# Interface mutations in a minibinder against Mucorales EFM6

The target was EFM6, a protein-lysine N-methyltransferase from Mucorales. Its site comprised helices and loops that presented hydrophobic side chains alongside amides and charged groups.

Target sequence: MTSTFLAEDFAKLVLRGHAQEDACSIHSTQSSDSEDPFKKLDLVENRPPSEAHVSFVEVEGLSEPIALAEDLSGGCGGRIWEAARVMTDYCLWRSRHEPEWMSGKHVLELGSGTGLVGLAIAKGCHPDSMLLTDQLQMLDLMQRNIGLNKAHNNTQACVLNWGEPIPENITRPDIILASDCVYLEVAFQPLIDTLMLLTDENTEIYMSYRKRRKADKRFFQMARKRFILTEVEDPKRSTYQKEGLRLYQLTKKSSK

Starting minibinder, 64 residues in three helices: SEREEFLRGFLEAVKKYMGDEMASLFKERVEFLLERVKGMSDLQFEYHKQFLLSMVRYLIRERQ

The predicted pose of the binder on its target:
Amino acid sequence: MTSTFLAEDFAKLVLRGHAQEDACSIHSTQSSDSEDPFKKLDLVENRPPSEAHVSFVEVEGLSEPIALAEDLSGGCGGRIWEAARVMTDYCLWRSRHEPEWMSGKHVLELGSGTGLVGLAIAKGCHPDSMLLTDQLQMLDLMQRNIGLNKAHNNTQACVLNWGEPIPENITRPDIILASDCVYLEVAFQPLIDTLMLLTDENTEIYMSYRKRRKADKRFFQMARKRFILTEVEDPKRSTYQKEGLRLYQLTKKSSK
Amino acid sequence: SEREEFLRGFLEAVKKYMGDEMASLFKERVEFLLERVKGMSDLQFEYHKQFLLSMVRYLIRERQ
């Protein structure tokens, strides 16, 4: 076995090696709280925008747009809300045709980002609760967007990192939504681990994603060990499949 | 830029400390982000940065 490698040492090397070394002297201060080397990174607060810039997203099936506080200059692949649209279109369509589908249900969204999908579904599908989850860095944004859409009656936000223990305040949901979560191969096992912890055989799990050649095959190989994957029957399926988008329902396999 | 330096340094650090096989798992994603960093908000870049670091933390934990 080679020497133990600590994530704190890794993070320090990345920051020090490719940041301004002369201007940014990072002292090696030992924390006594825990061995989690990323605790110090969690203590760094994101600055809120000095002035809010709100955008409005029209969602088919809603009478009012979803209001989002977000930086309008964003152009990363994370702005490809097309997988999000596949999810919202399906859920809103199904709820219109099956009004009791989400009645009495507790829904959890993985990788909520701005909360667009979860907010649209909370508003249009009327679940008993919607839990938006993402990394700590998105918590304030998710909470702000809940407020912008006056969704506090049934919507909350929580930190959930894939591959970590499920926070004690999260109860097992009836429905899990994950849009645009399949894009980093190293995250596939953490995502599957999280799904296994959150679900039983009766949990409905919906995943929408943009098809990628290599990453898609690896994820589906790994996921099929634990889940049955079924392409969702969706009136818009033939349209969005031409654009490289997919929607799957996952069902946890019976033990044994 | 500082964002590009982070992304390239991240991949080099994974290669150095975790080996070529692990680095290959991140390579495609890092290259994708490099093409898009100029259009990101500060929040978007911080999100991707923290996600990459959280995956390294997961991998280190799994080795123990």
């Amino acid at each position: 076995m080679t020497s133990t490698f600590l994530a704190e040492d890794f993070a320090k090397l990345v920051l020090r090696g490719h940041a301004q070394e002369d201007a940014c002297s990072i002292h090696s201060t030992q924390s006594s709280d825990s061995e989690d080397p990323f605790k110090k990174l969690d203590l760094v607060e994101n600055r809120p925008p000095s002035e809010a810039h709100v955008s409005f997203v029209e969602v088919e099936g809603l009478s009012e747009p979803i209001a989002l506080a977000e930086d309008l200059s964003g152009g990363c692949g994370g702005r490809i809300w097309e997988a999000a649209r596949v999810m919202t279109d399906y859920c809103l369509w199904r709820s219109r045709h099956e009004p009791e589908w989400m009645s009495g249900k507790h829904v959890l969204e993985l990788g909520s980002g701005t909360g667009l999908v979860g907010l649209a579904i909370a508003k249009g599908c009327h679940p008993d609760s919607m839990l938006l989850t993402d990394q700590l860095q998105m918590l304030d944004l998710m909470q702000r967007n809940i407020g912008l859409n006056k969704a506090h009656n049934n919507t909350q936000a929580c930190v959930l990192n894939w591959g970590e223990p499920i926070p004690e305040n999260i109860t097992r949901p009836d429905i899990i939504l994950a849009s645009d979560c399949v894009y980093l191969e190293v995250a596939f096992q953490p995502l599957i681990d999280t799904l296994m912890l959150l679900t039983d055989e009766n949990t409905e799990i919906y995943m929408s994603y943009r098809k990628r050649r290599k990453a898609d095959k690896r994820f589906f190989q790994m996921a099929r060990k634990r889940f049955i994957l079924t392409e969702v029957e969706d009136p818009k399926r033939s349209t969005y499949q031409k654009e490289g988008l997919r929607l799957y329902q996952l069902t946890k396999k019976s033990s044994k | 830029s500082e964002r590009e330096e982070f992304l390239r340094g991240f991949l080099e650090a994974v290669k150095k400390y975790m080996g070529d096989e692990m680095a290959s798992l991140f390579k495609e994603r890092v290259e994708f982000l490099l093409e898009r960093v100029k259009g990101m908000s500060d929040l978007q870049f911080e999100y991707h940065k923290q996600f990459l670091l959280s995956m390294v933390r997961y991998l280190i934990r799994e080795r123990q």

All structures and binding effects were predicted, and experiments could show otherwise. Each variant was made from and compared with the current lead, initially the starting design. Mutated residues always belong to the binder.

## Helix 2 and the start of helix 3

The first variant combined L25D, R29E and Y47R. Leu25 had rested on target Glu185 and Val186, and Arg29 on Tyr183 and Leu184, while Tyr47 had hydrogen-bonded to Asp134 and lain against Gln135 and Met138. The set was predicted to be tolerated, without gain, and was not kept. In a shifted pose, Glu29 and Arg47 formed salt bridges with target Arg213 and Asp134, respectively, perhaps offsetting the packing that Asp25 gave up.

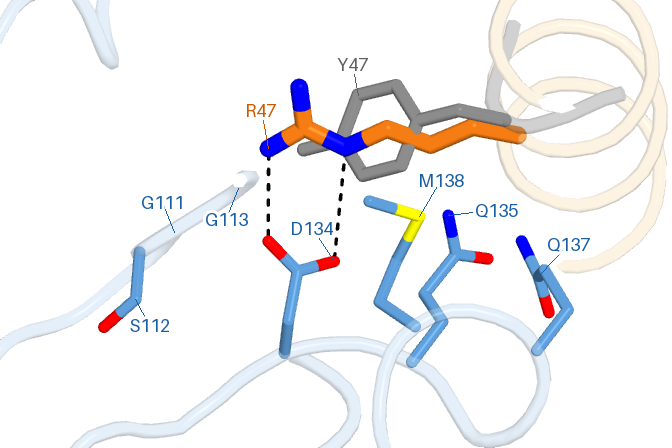
Y47R is shown with the old side chain in gray, the new in orange, and target residues including Asp134, Gln135 and Met138 in blue. Each close-up shows one of several predicted models, with close polar atoms joined by dashes; some don't hold up in repeat predictions, and the text doesn't count them.

L25Y, R57S and I60W altered Leu25 beside target Glu185 and Val186, Arg57, which had grazed Ala7 and Glu164, and Ile60, which had met Phe5. This variant was predicted to bind far worse. It could not be placed reliably, so crowding by the two larger aromatic residues remained a conjecture.

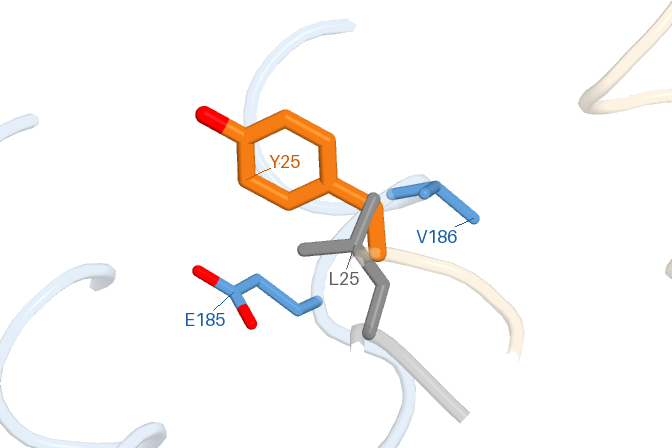
L25Y is shown beside target Glu185 and Val186.

L43E alone replaced a leucine that had nestled against target Met138 and Leu141. The mutation was predicted to destabilize the complex severely. The binder shifted, and Glu43 lay near target Glu70. Loss of hydrophobic packing, compounded by repulsion between the two carboxylates, was the likely cause.

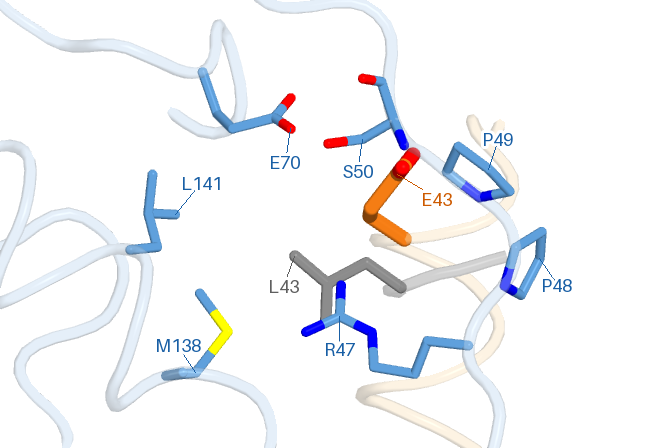
L43E is shown among target residues including Glu70, Met138 and Leu141.

F10Y, Q44I and Y47S came next. Binder Phe10 had contacted the target's own Phe10, Gln44 had brushed target Gly74, and Tyr47 had engaged Asp134, Gln135 and Met138. The variant came out behind in the prediction. Tyr10 additionally reached target Val14, and Ile44 only skimmed Met138. Ser47 kept the Met138 contact and a backbone hydrogen bond to Gln135 but lost Asp134, a plausible cost that was not tested separately.

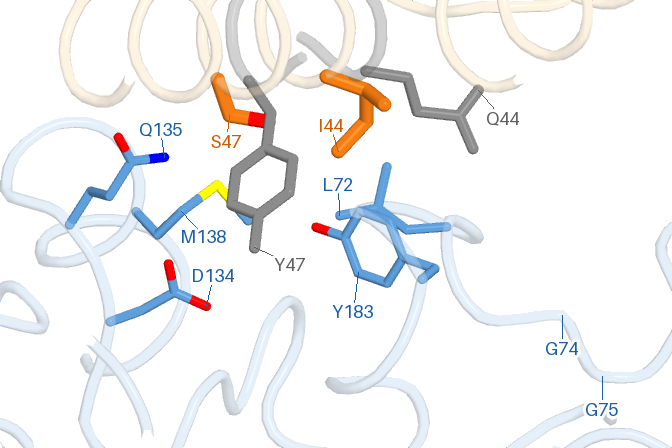
Y47S and Q44I are shown near target Gly74, Asp134, Gln135 and Met138.

## Contacts around target Phe10 and Leu184

Another variant carried V14I, R29K and D42L. Val14 had touched target Phe10 and Arg29 had lain along Tyr183 and Leu184, whereas Asp42 had no stable partner. Predicted binding was essentially unchanged, and the current lead stayed. Ile14 preserved its contact, Lys29 retained only Leu184, and Leu42 remained unengaged. Binder Phe51 also lost target Tyr183, suggesting some latitude in the packing around that ring.

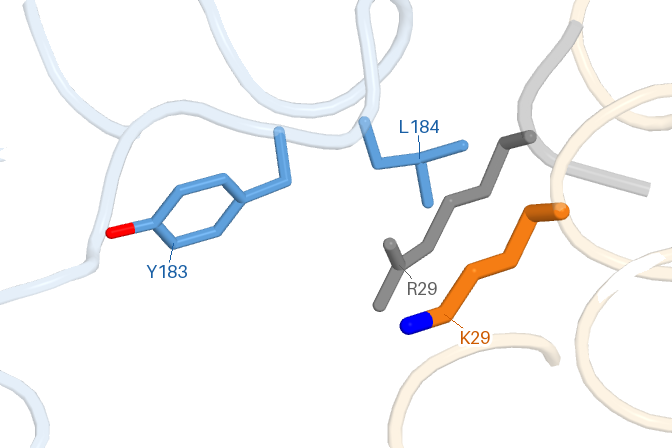
R29K is shown with target Tyr183 and Leu184.

G9I, R36S and V56L changed a glycine marginally touching target Val14 and His18, an arginine without a lasting contact, and a valine against target Phe10. The variant came out about level in the prediction and was set aside. Ile9 reached target Ser3 and Ala7, and Leu56 added target Val14, while binder Phe51 lost Tyr183. Extra hydrophobic contact near the target's N-terminus apparently brought no net benefit.

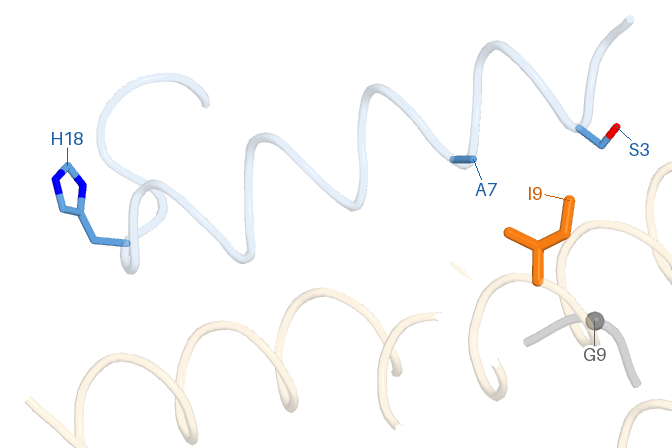
G9I is shown with target Ser3, Ala7 and His18.

## The central face of helix 3

D42T, E46D and L59P all fell in helix 3. Asp42 had lacked a partner, Glu46 had just reached target Gln137, and Leu59 had leaned on Val186. Together they were predicted to be highly damaging, and no dependable binding arrangement emerged. Proline was the likeliest cause, since it lacks the backbone hydrogen-bond donor that a helix needs.

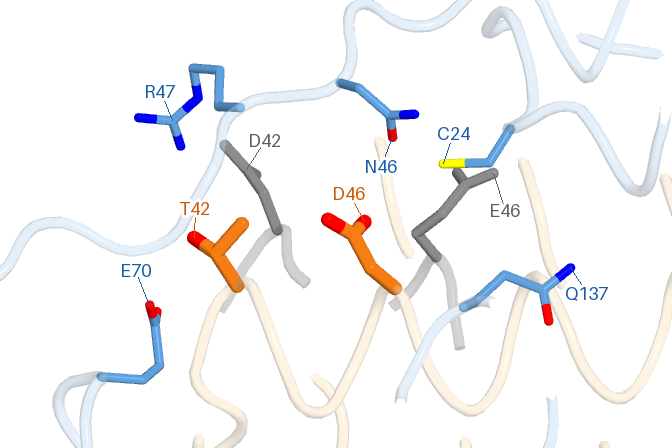
D42T and E46D are shown with target residues including Glu70 and Gln137.

G39I, M40F and F51V were tried together. Gly39 had grazed target Gly74, and Met40 had no consistent contact. Phe51 had sat among target Gln135, Trp162, Tyr183, Leu184 and Ala187, with a backbone hydrogen bond to Gln135. The combination was predicted to weaken binding greatly. Val51 scarcely reached Gln135 and Leu184, probably leaving the pocket underfilled. New contacts from binder Ile39 to target Gly75 and from binder Arg61 to Glu164 did not compensate.

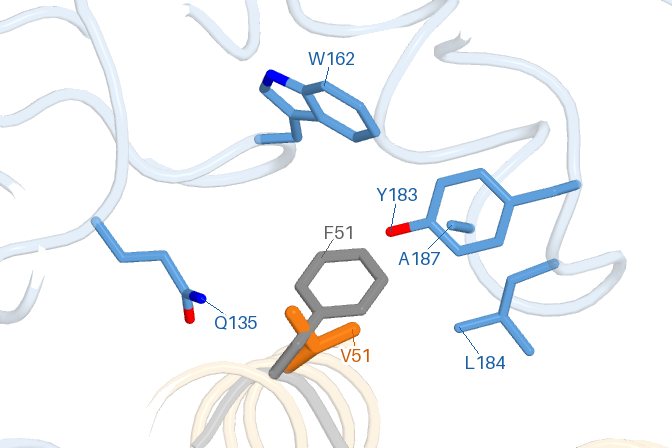
F51V is shown amid target Gln135, Trp162, Tyr183, Leu184 and Ala187.

E28A, K49G and F51S removed two charged side chains without steady partners and the same pocket-filling ring. This variant fell far behind in the prediction, and its position on the target was uncertain. Loss of the aromatic group again offered an explanation, although glycine may also have loosened helix 3.

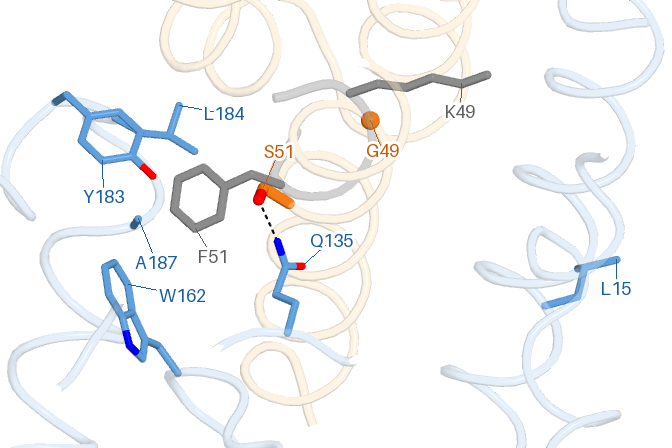
F51S and K49G are shown with target residues including Trp162, Tyr183 and Leu184.

## The surface around target Gln135 and its flanks

S54R exchanged a serine that had made only glancing contact with target Gln135. It was predicted to strengthen binding, and the variant became the current lead. With a shift in pose, Arg54 hydrogen-bonded to target Gln135 and Asn161, lay against Asn161 and formed a salt bridge with Glu164. Its length and guanidinium group probably gave access to polar partners beyond the reach of serine.

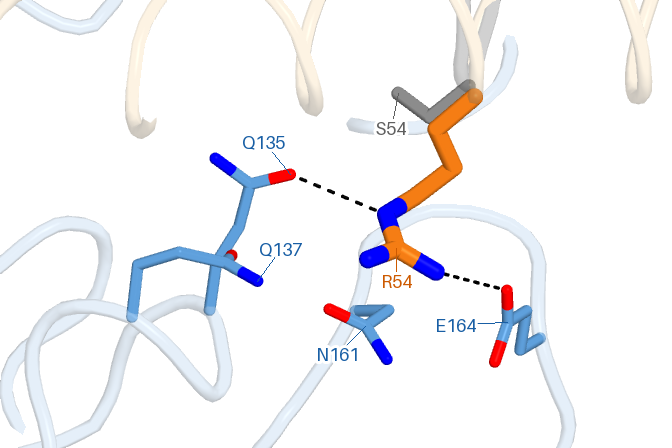
S54R is shown with target Gln135, Gln137, Asn161 and Glu164.

L25Q, R29E and Y47N were made on this background. Leu25 had contacted target Glu185 and Val186, Arg29 had met Tyr183 and Leu184, and Tyr47 had engaged Asp134, Gln135 and Met138. The set was predicted to be advantageous, and all three mutations joined S54R in the current lead. Gln25 and Glu29 kept their predecessors' partners. Asn47 gave up Asp134 but added a hydrogen bond to Gln135 alongside the backbone one and rested against Gln137 and Met138. Elsewhere, binder Tyr58 lost its hydrogen bond to target Asp193. The extra bond to Gln135 may have helped, but no single mutation could be credited.

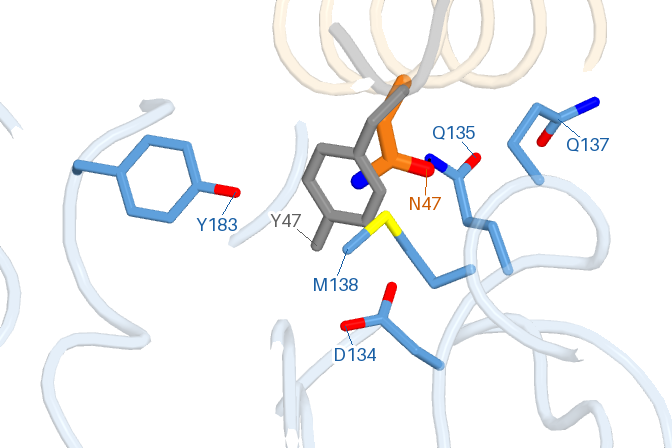
Y47N is shown near target Asp134, Gln135, Gln137 and Met138.

Q25D, L43Q and L53I followed. Gln25 had adjoined target Glu185 and Val186, Leu43 had covered Gln137, Met138 and Leu141, and Leu53 had no regular contact. The variant was predicted to bind much worse and had no trustworthy pose. Because Asp25 had been tolerated in an earlier combination, whereas L43E alone had been damaging, suspicion fell mainly on the polar residue at position 43.

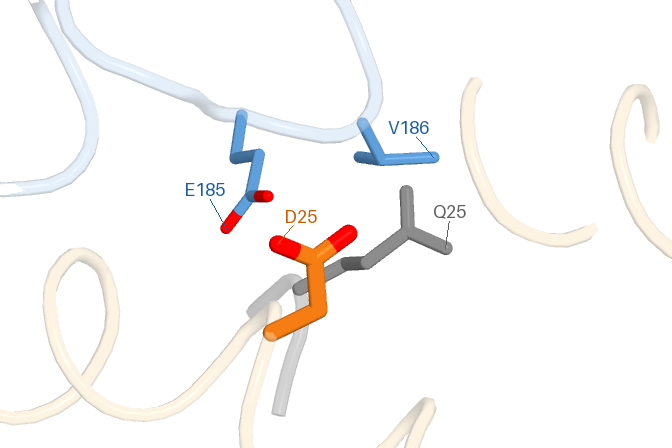
Q25D is shown beside target Glu185 and Val186, with the variant laid onto the earlier design's pose.

R36K, N47S and R54K affected the unengaged Arg36 and two residues hydrogen-bonded to target Gln135, of which Arg54 had also bound Asn161 and Glu164. The mutations were predicted to destabilize the complex. Ser47 kept both hydrogen bonds but lost its packing against Gln137 and Met138. Lys54 still bonded to Gln135 and touched Asn161, yet lacked the Asn161 hydrogen bond and the Glu164 salt bridge. These losses may have outweighed a new salt bridge between binder Glu29 and target Arg212.

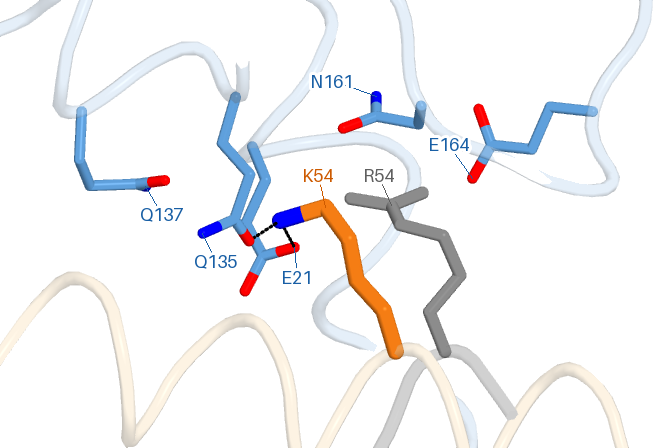
R54K is shown near target Gln135, Asn161 and Glu164.

## Along the length of helix 3

L43N, R54H and R57F replaced the leucine on target Gln137, Met138 and Leu141, the arginine linking Gln135, Asn161 and Glu164, and an arginine that by then had no steady contact. The prediction placed this variant far behind, without a credible binding mode. Asparagine presumably could not supply the hydrophobic surface of leucine, nor histidine the reach and charge of arginine.

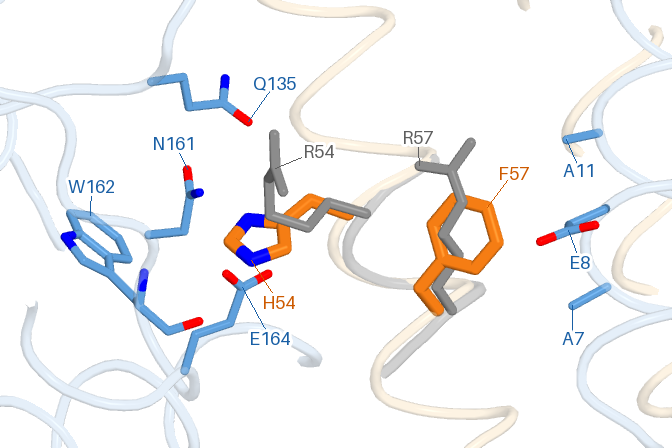
R54H and R57F are shown near target Ala7, Gln135, Asn161 and Glu164, with the variant superimposed on the earlier design's pose.

N47F, L59A and R63K changed the asparagine bonded to target Gln135, the leucine against Val186, and an arginine with no persistent partner. They were predicted to weaken binding sharply. The binder adopted a different pose, in which Phe47 only brushed target Trp81 and Ala59 hardly reached Leu184 and Val186. Losing polar contacts and hydrophobic bulk at separate points on helix 3 may have unseated it.

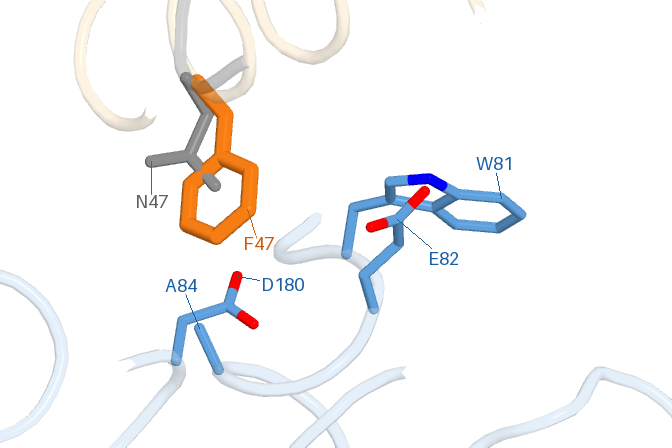
N47F is shown near target Trp81, Glu82, Ala84 and Asp180, with the old binder laid onto the new pose.

R57K substituted one basic residue for another at a position lacking a stable target contact. It was predicted to leave binding about the same and was not adopted. The pose shifted, but Lys57 likewise found no partner, consistent with a peripheral role.

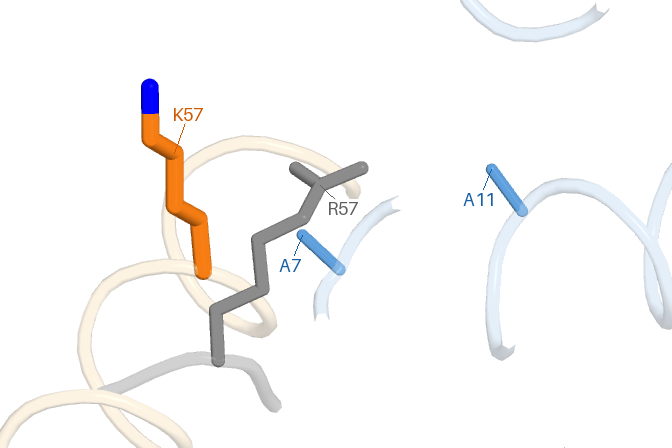
R57K is shown with target Ala7 and Ala11.

## The interface as a whole

The best design carried L25Q, R29E, Y47N and S54R. Its interface was modelled with confidence, and it was predicted to bind far better than the starting design.

Final sequence: SEREEFLRGFLEAVKKYMGDEMASQFKEEVEFLLERVKGMSDLQFENHKQFLLRMVRYLIRERQ

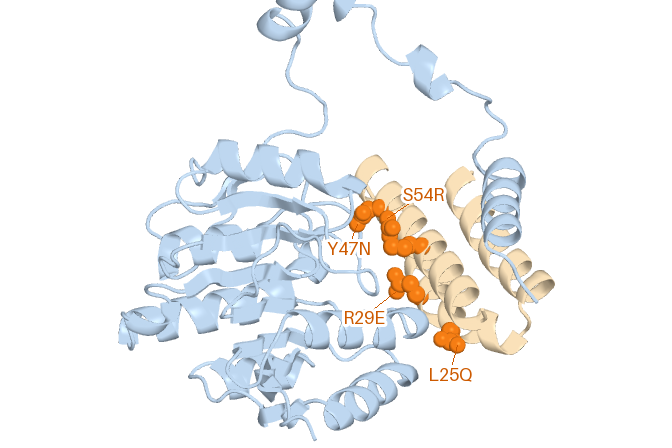
The whole final complex is shown with the target in pale blue, the binder in pale orange, and side chains that differ from the start as orange spheres.

The predictions favored an interface carried mainly by binder helix 3. It called for hydrophobic Leu43 against target Met138 and Leu141, aromatic Phe51 in the pocket lined by Trp162, Tyr183 and Leu184, and Arg54 spanning Gln135, Asn161 and Glu164. A small amide at binder position 47, bonded to target Gln135, was favored in combination with Gln25 and Glu29. Binder Leu59 supplied aliphatic contact with target Val186, and helix 1 covered target Phe10, where added bulk brought no predicted gain.

The predictions argued most directly against an acidic residue at binder position 43. From combined mutations, and so less certainly, they also disfavored neutral polar residues at 43, serine or phenylalanine at 47, small residues at 51, lysine or histidine in place of Arg54, and proline or alanine at 59.